The target is N-dimethylarginine dimethylaminohydrolase from Actinomycetes.

Target sequence: MLEISVTSDVGRLRDVIVGPVKAFTLEGLVLEAEADGDAGDRELITELLARYSIEAPDPTIAAKQHAQLVAVLEEHDVTVRWADPVDCLTQMYTRDMGFAIDDVFFLARPATPTRRREQSALLSLHSRMSKVRALDAGFIEGGDVLVTPSEVLVGIGDSTNEEGVEALRRAIADAGLSREVVPMRFTHRGVVHLDVHFTLASPEVGLVSPAAFDAESLDHLKNRFELITVTPQEVRALAVNTVALGPDRLIIQAGHERLEAELSRRGITPVPVEFSEVTRFPGGLHCATLPLVRE

Starting binder sequence: KESSSSRFMKKLREYLDAKNNDGDFEEITDILESIKQILASASDDVDDDDDDDGFSREQLDYAELLLGFLRIPASFEYLEKQ

A model of the two together, with the target as the first chain:
Amino acid sequence: MLEISVTSDVGRLRDVIVGPVKAFTLEGLVLEAEADGDAGDRELITELLARYSIEAPDPTIAAKQHAQLVAVLEEHDVTVRWADPVDCLTQMYTRDMGFAIDDVFFLARPATPTRRREQSALLSLHSRMSKVRALDAGFIEGGDVLVTPSEVLVGIGDSTNEEGVEALRRAIADAGLSREVVPMRFTHRGVVHLDVHFTLASPEVGLVSPAAFDAESLDHLKNRFELITVTPQEVRALAVNTVALGPDRLIIQAGHERLEAELSRRGITPVPVEFSEVTRFPGGLHCATLPLVRE
Amino acid sequence: KESSSSRFMKKLREYLDAKNNDGDFEEITDILESIKQILASASDDVDDDDDDDGFSREQLDYAELLLGFLRIPASFEYLEKQ
Repeated sequence: MLEISVTSDVGRLRDVIVGPVKAFTLEGLVLEAEADGDAGDRELITELLARYSIEAPDPTIAAKQHAQLVAVLEEHDVTVRWADPVDCLTQMYTRDMGFAIDDVFFLARPATPTRRREQSALLSLHSRMSKVRALDAGFIEGGDVLVTPSEVLVGIGDSTNEEGVEALRRAIADAGLSREVVPMRFTHRGVVHLDVHFTLASPEVGLVSPAAFDAESLDHLKNRFELITVTPQEVRALAVNTVALGPDRLIIQAGHERLEAELSRRGITPVPVEFSEVTRFPGGLHCATLPLVRE
Repeated sequence: KESSSSRFMKKLREYLDAKNNDGDFEEITDILESIKQILASASDDVDDDDDDDGFSREQLDYAELLLGFLRIPASFEYLEKQ
């Protein structure tokens, strides 16, 4: 049986699920958009990719960077467990497939068919857990769920909806757990997950994109945490998307000297990892890790 | 024969045209909403052998990736304007 024990997202990490890196090609996407006598379809895809500077990740470089993350985890005495390979392009982003609160593992309810199919990659691991709970309604993904000792913060955006939040409240109560579920709301459409705009760096310190949150949500964060403000460029780079090794040690994407200095000034040791190629798949360090045990 | 991806692009273009009489795809949020509508209407049990009733698994996977590639840039554009 696998131990499940997470009381906060910043406790000392002991056990984590990661997923294999998959290869794909953006050229395949362009080629599959053949015009049926209409060149406009190819032009639309080509223009979208160019407009937003979207380039296919190099799968060899991405796999090397992902392996470096795994090595850093193992060097810090984290047990790394692997999702089974499945035919899903985003499988490396295991964070979204579920979340642990105390001794219970909660299954996600993804909104899209591709992410629902991805859940089969965790079946062998789920069978080894004594307390696994499904939600009975709505949608919720683990990248939207942030566990603290007193609250569970849940982002409501493109991936998690009101019905999913209410279903989580029922599942927490049914499991005999005590946690207030606090919805986090955004100022714009298209927000994929909370962990693009807010993560915890320590029990007391968070990284935040403040303009992403409505006033009530931002006030809630300000009342609970000291906030390091990130820039829009840092959001674009997924620099917010960090993963704590423990209460004073944070894995962060390499190349963000300003954030490393802000963390060090607050007694939080940054552990930089090259991850820029993996972020083209499109997710970061937090997205790539699904904690099972934090002390 | 028509590829499954070509059918996806045709549907995406139809959603964009219907959503914006100006015909302007520069509004990234309209693109995101159109892809989300395609994904919301989809069935997991559709395959390449179904002609006109739905989207193939490969189309849905690429739609998911395209949505993923656009969401962070959409947030960036919004945040820069703030």

Every structure and outcome here is a computer's prediction of the interface, not a laboratory measurement.

The Leu39→Ala, Ile72→Val variant is predicted to bind about as well as the starting design. In the binder's second helix, Ala39 gives up the target's Thr112; in its third, Val72 retreats from the target's Val196, Arg236 and Leu238. The binder shifts, and new first-helix contacts with the target's Leu48 may compensate. We keep the start.

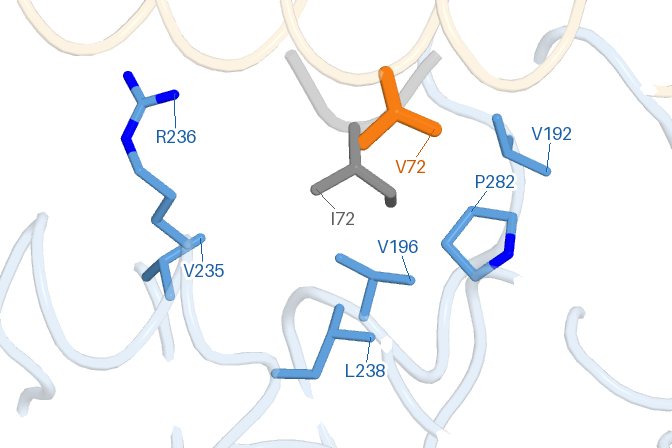
Ile72→Val near the target's Val192, Val196, Arg236 and Leu238, with the old side chain gray, the new one orange and the target blue. Only one of the repeated predictions is pictured each time, with dashes for its possible hydrogen bonds; the text follows the consensus of the predictions, so the two can differ.

After Ala42→Leu and Glu77→Trp, we expect a large loss in affinity relative to the start. The original residues only graze the target, at Pro113 and Tyr52 respectively. Extra bulk may not fit, but the variant has no reliable placement, so contacts cannot tell us.

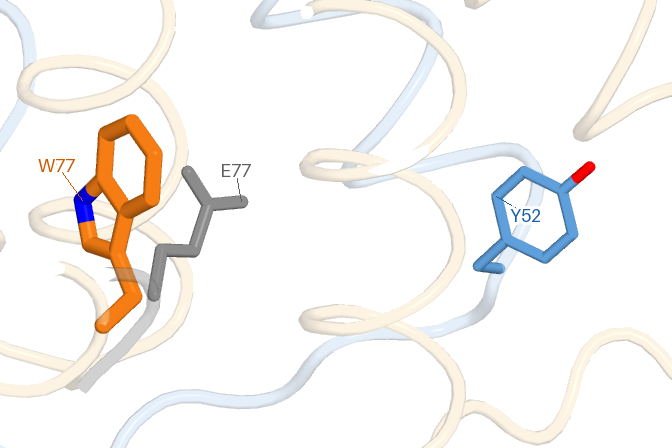
Glu77→Trp beside the target's Tyr52.

Carrying Ala42→Leu and Glu64→Ser, the binder is predicted to bind far worse than the start, again without a dependable pose. Third-helix Glu64 hydrogen-bonds to the target's Thr112 and lies against Thr114 and Arg115, a reach serine probably lacks. Leu42 is also suspect, though never tested alone.

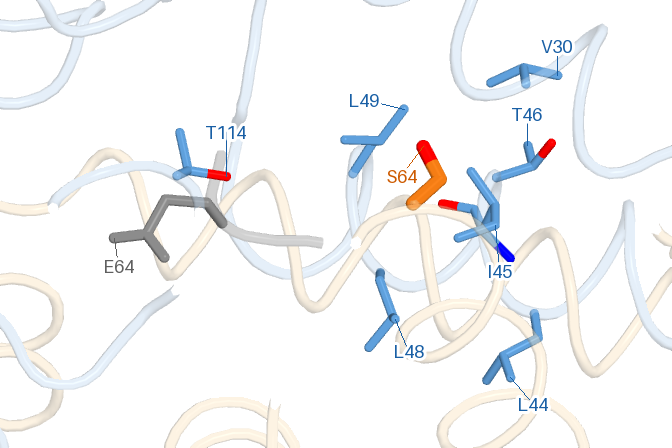
Glu64→Ser, overlaid on the earlier pose, with the target's Leu44, Leu48 and Thr114.

The Ile28→Phe, Glu80→Ile variant looks, in the prediction, like a much poorer binder than the start. Second-helix Ile28 rests on the target's Tyr52, while Glu80, near the binder's end, hydrogen-bonds to the target's Gln233. The variant's placement is too uncertain to blame either mutation.

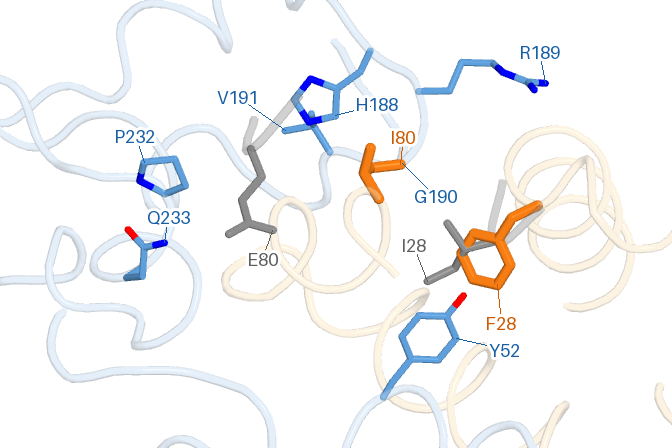
Glu80→Ile and Ile28→Phe, overlaid on the earlier pose, with the target's Gln233 and Tyr52.

Between the start and the Lys36→Arg, Glu80→Val variant, the prediction strongly favors the start. Second-helix Lys36 forms a salt bridge with the target's Asp158, which arginine could in principle keep. No trustworthy pose emerges, but I suspect that branched, greasy residues, which also favor helices less, suit position 80 poorly.

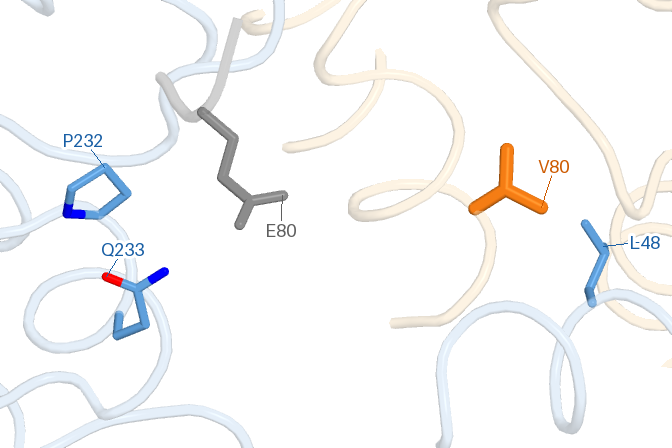
Glu80→Val, overlaid on the earlier pose, near the target's Pro232 and Gln233.

The Leu16→Arg, Ile31→Met variant is predicted to bind better than the start. In the first helix, Leu16 hardly reaches the target's Leu44. Arg16 lays its long stem along the target's Leu44 and Leu48 and pairs its charge with Glu47, a plausible fit for a greasy patch with an acidic rim. Second-helix Met31 lets go of the target's Leu48, but the binder shifts and brings Leu12 and Tyr15 onto it. Both mutations go forward, sharing the credit, in the best design so far.

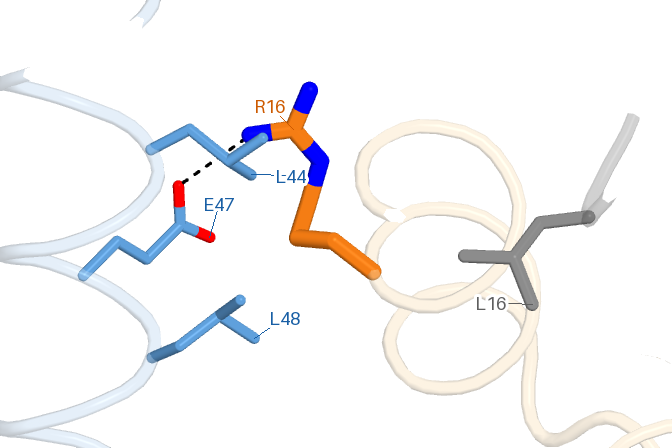
Leu16→Arg with the target's Leu44, Glu47 and Leu48, the old binder overlaid on the new pose.

After Met9→Trp and Pro73→Lys, we expect a gain in affinity over the best design so far. First-helix Met9 touches the target's Leu31, Asp41 and Ile45; the broad tryptophan ring trades Leu31 for Ala33 and Leu44, probably covering more hydrophobic surface. Lys73 keeps proline's contact with the target's Tyr52 and may steady the third helix by restoring a backbone hydrogen-bond donor. We cannot separate their effects, and we build on both from here.

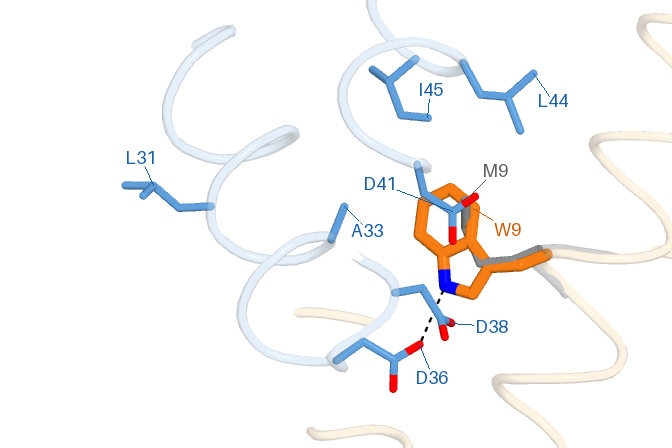
Met9→Trp among the target's Leu31, Ala33, Asp41, Leu44 and Ile45.

Carrying Phe69→His and Arg71→Thr, the binder is predicted to bind like the best design so far, which stays. In the third helix, His69 retains the target's Ile54 and Pro282, exchanging other packing for a hydrogen bond to the Phe281 backbone. Thr71 gives up a salt bridge to the target's Asp158 and touches Gly190, so that bridge seems dispensable here.

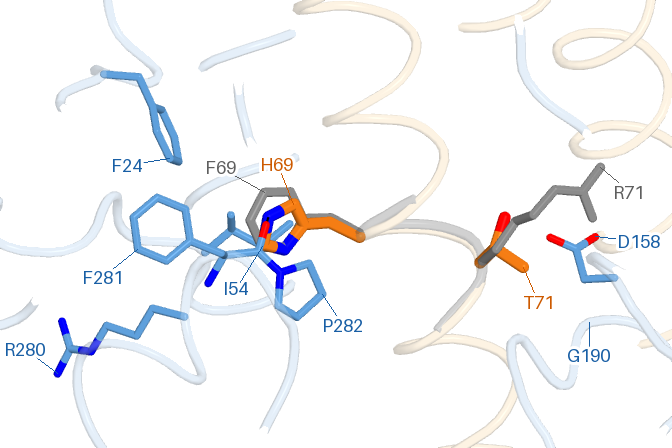
Phe69→His and Arg71→Thr with the target's Ile54, Asp158, Gly190, Phe281 and Pro282.

The Lys19→Leu, Leu79→Ile variant looks like neither a better nor a worse binder in the prediction, and we leave it. First-helix position 19 meets the target's Tyr52 either way, suggesting that a carbon chain suffices. Third-helix Ile79 keeps the target's His188 and Ala212 but loses Ala211.

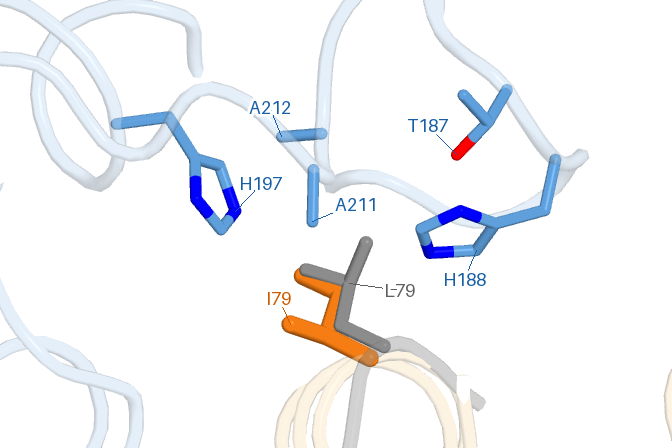
Leu79→Ile beside the target's His188, Ala211 and Ala212.

Between the best design so far and the Phe69→His, Ser75→Asp variant, the prediction favors neither, so nothing changes. His69 again trades packing for a backbone hydrogen bond, now to the target's Arg280. Third-helix Asp75 keeps serine's hydrogen bond to the target's His188 and adds one to His197, without evident net benefit.

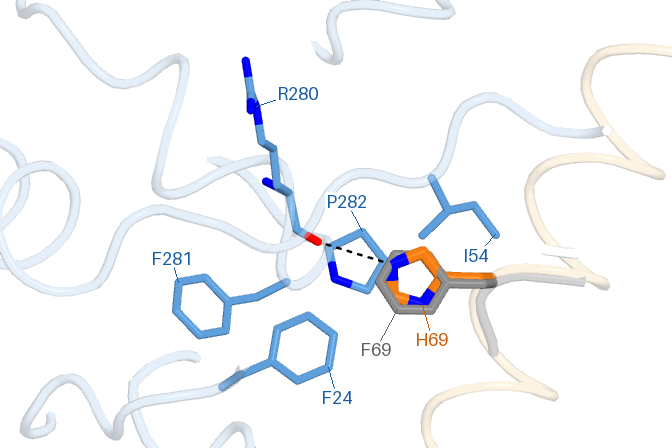
Phe69→His beside the target's Ile54, Arg280 and Pro282.

The Phe76→Tyr, Glu77→Pro variant is predicted to bind far worse than the best design so far. Phe76 nestles against the target's Val196, Val235 and Arg236; tyrosine keeps only Arg236, perhaps because its hydroxyl sits badly among valines. Pro77 makes no lasting contact and may distort the third helix, where neighboring Ser75 and Leu79 also lose contacts. Either mutation could be responsible.

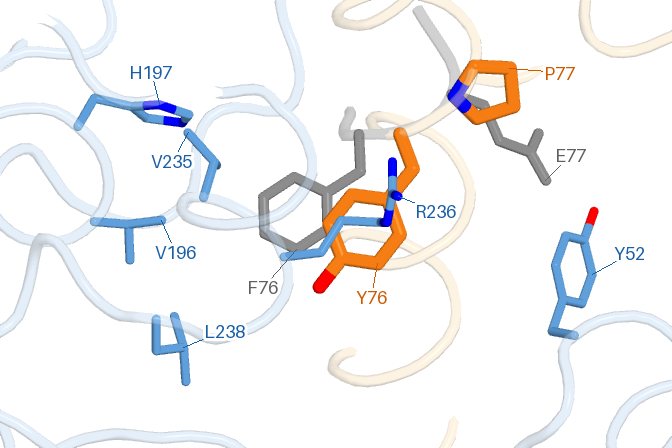
Phe76→Tyr and Glu77→Pro with the target's Tyr52, Val196, Val235 and Arg236.

After Tyr62→Glu and Ser75→Asp, we expect affinity level with the best design so far, which we retain. Third-helix Tyr62 spreads across the target's Phe24, Gly28, Leu29, Glu32 and Leu89. Glutamate instead hydrogen-bonds to the backbone of Gly28 and Leu29, which may offset the lost ring. Asp75 again engages both target histidines.

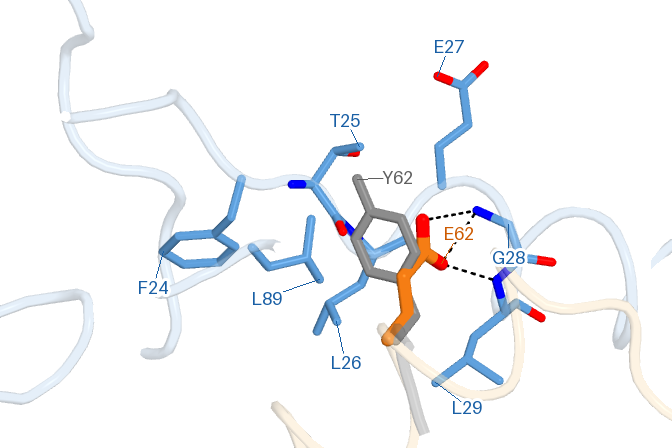
Tyr62→Glu near the target's Phe24, Gly28, Leu29 and Leu89.

Carrying Arg13→Glu and Ala40→Lys, the binder is predicted to match the best design so far, and neither mutation is kept. Reversing the charge at first-helix position 13 removes a salt bridge to the target's Asp41, while second-helix Lys40 merely brushes the target's Pro113 and Phe139. That bridge apparently adds little.

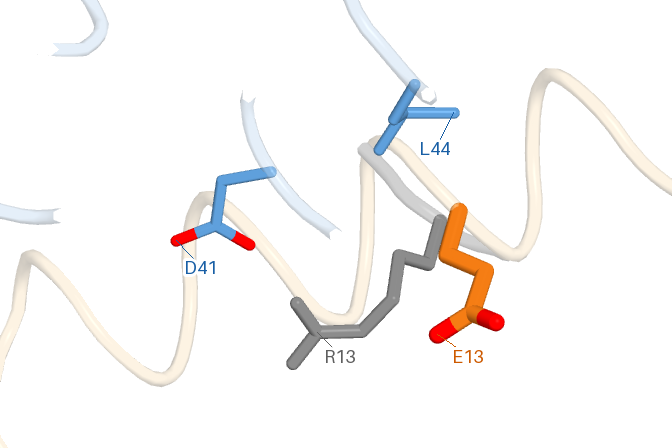
Arg13→Glu beside the target's Asp41 and Leu44.

The Phe25→His, Phe69→Asn variant looks no better or worse in the prediction, so we set it aside. Second-helix His25 stays against the target's His188 and adds a hydrogen bond to the Arg189 backbone. Asn69 keeps only the target's Ile54, suggesting that this position can manage without a ring.

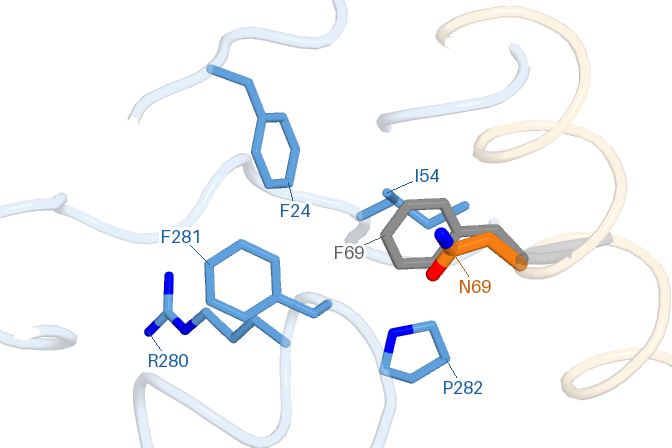
Phe69→Asn near the target's Ile54, Arg280, Phe281 and Pro282.

Between the best design so far and the Leu66→Phe, Glu80→Lys variant, neither is the better predicted binder, and we keep what we have. Third-helix Leu66 only skims the target, whereas phenylalanine reaches its Leu29, Ile45, Leu48 and Leu49. Lys80 loses glutamate's salt bridge, in this pose to the target's Arg236. Gain and loss may cancel, but position 80 evidently need not be acidic.

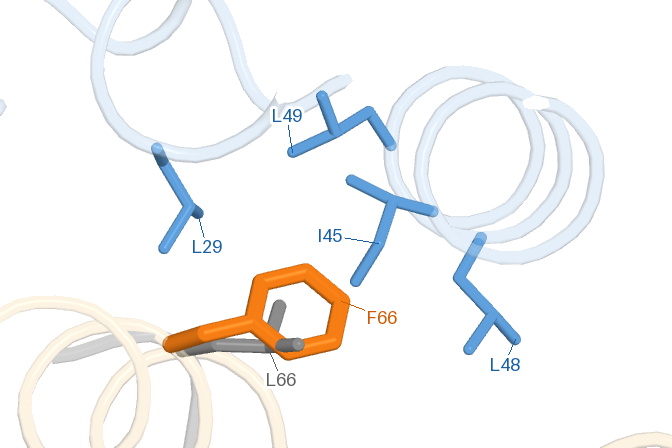
Leu66→Phe among the target's Leu29, Ile45, Leu48 and Leu49.

The best design overall carries Met9→Trp, Leu16→Arg, Ile31→Met and Pro73→Lys. It is predicted to bind far better than the start, with a confidently modelled interface.

Final binder sequence: KESSSSRFWKKLREYRDAKNNDGDFEEITDMLESIKQILASASDDVDDDDDDDGFSREQLDYAELLLGFLRIKASFEYLEKQ

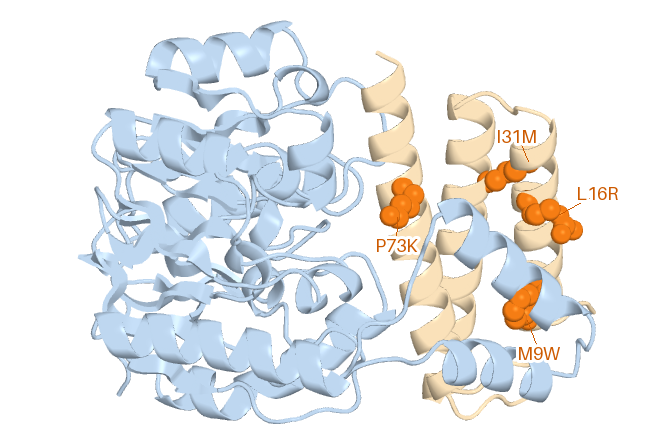
The final complex, target pale blue and binder pale orange, with the changed side chains as orange spheres.

So what does this target want? The predictions favor covering its Leu44, Ile45 and Leu48 with the binder's first helix: a large aromatic at 9, hydrophobic packing from 12 and 15, and a long positive side chain at 16 reaching the target's Glu47. On the third helix, they favor lysine at 73, phenylalanine at 76 against the target's valines, an aliphatic residue at 79, and keeping Glu64 by the target's Thr114. Binder positions 13, 62, 69, 71 and 75 appear more forgiving, and extra hydrogen bonds there bring no clear gain.

They argue against leucine at 42, isoleucine or valine at 80, and tryptophan or proline at 77, though each is tested only alongside another mutation.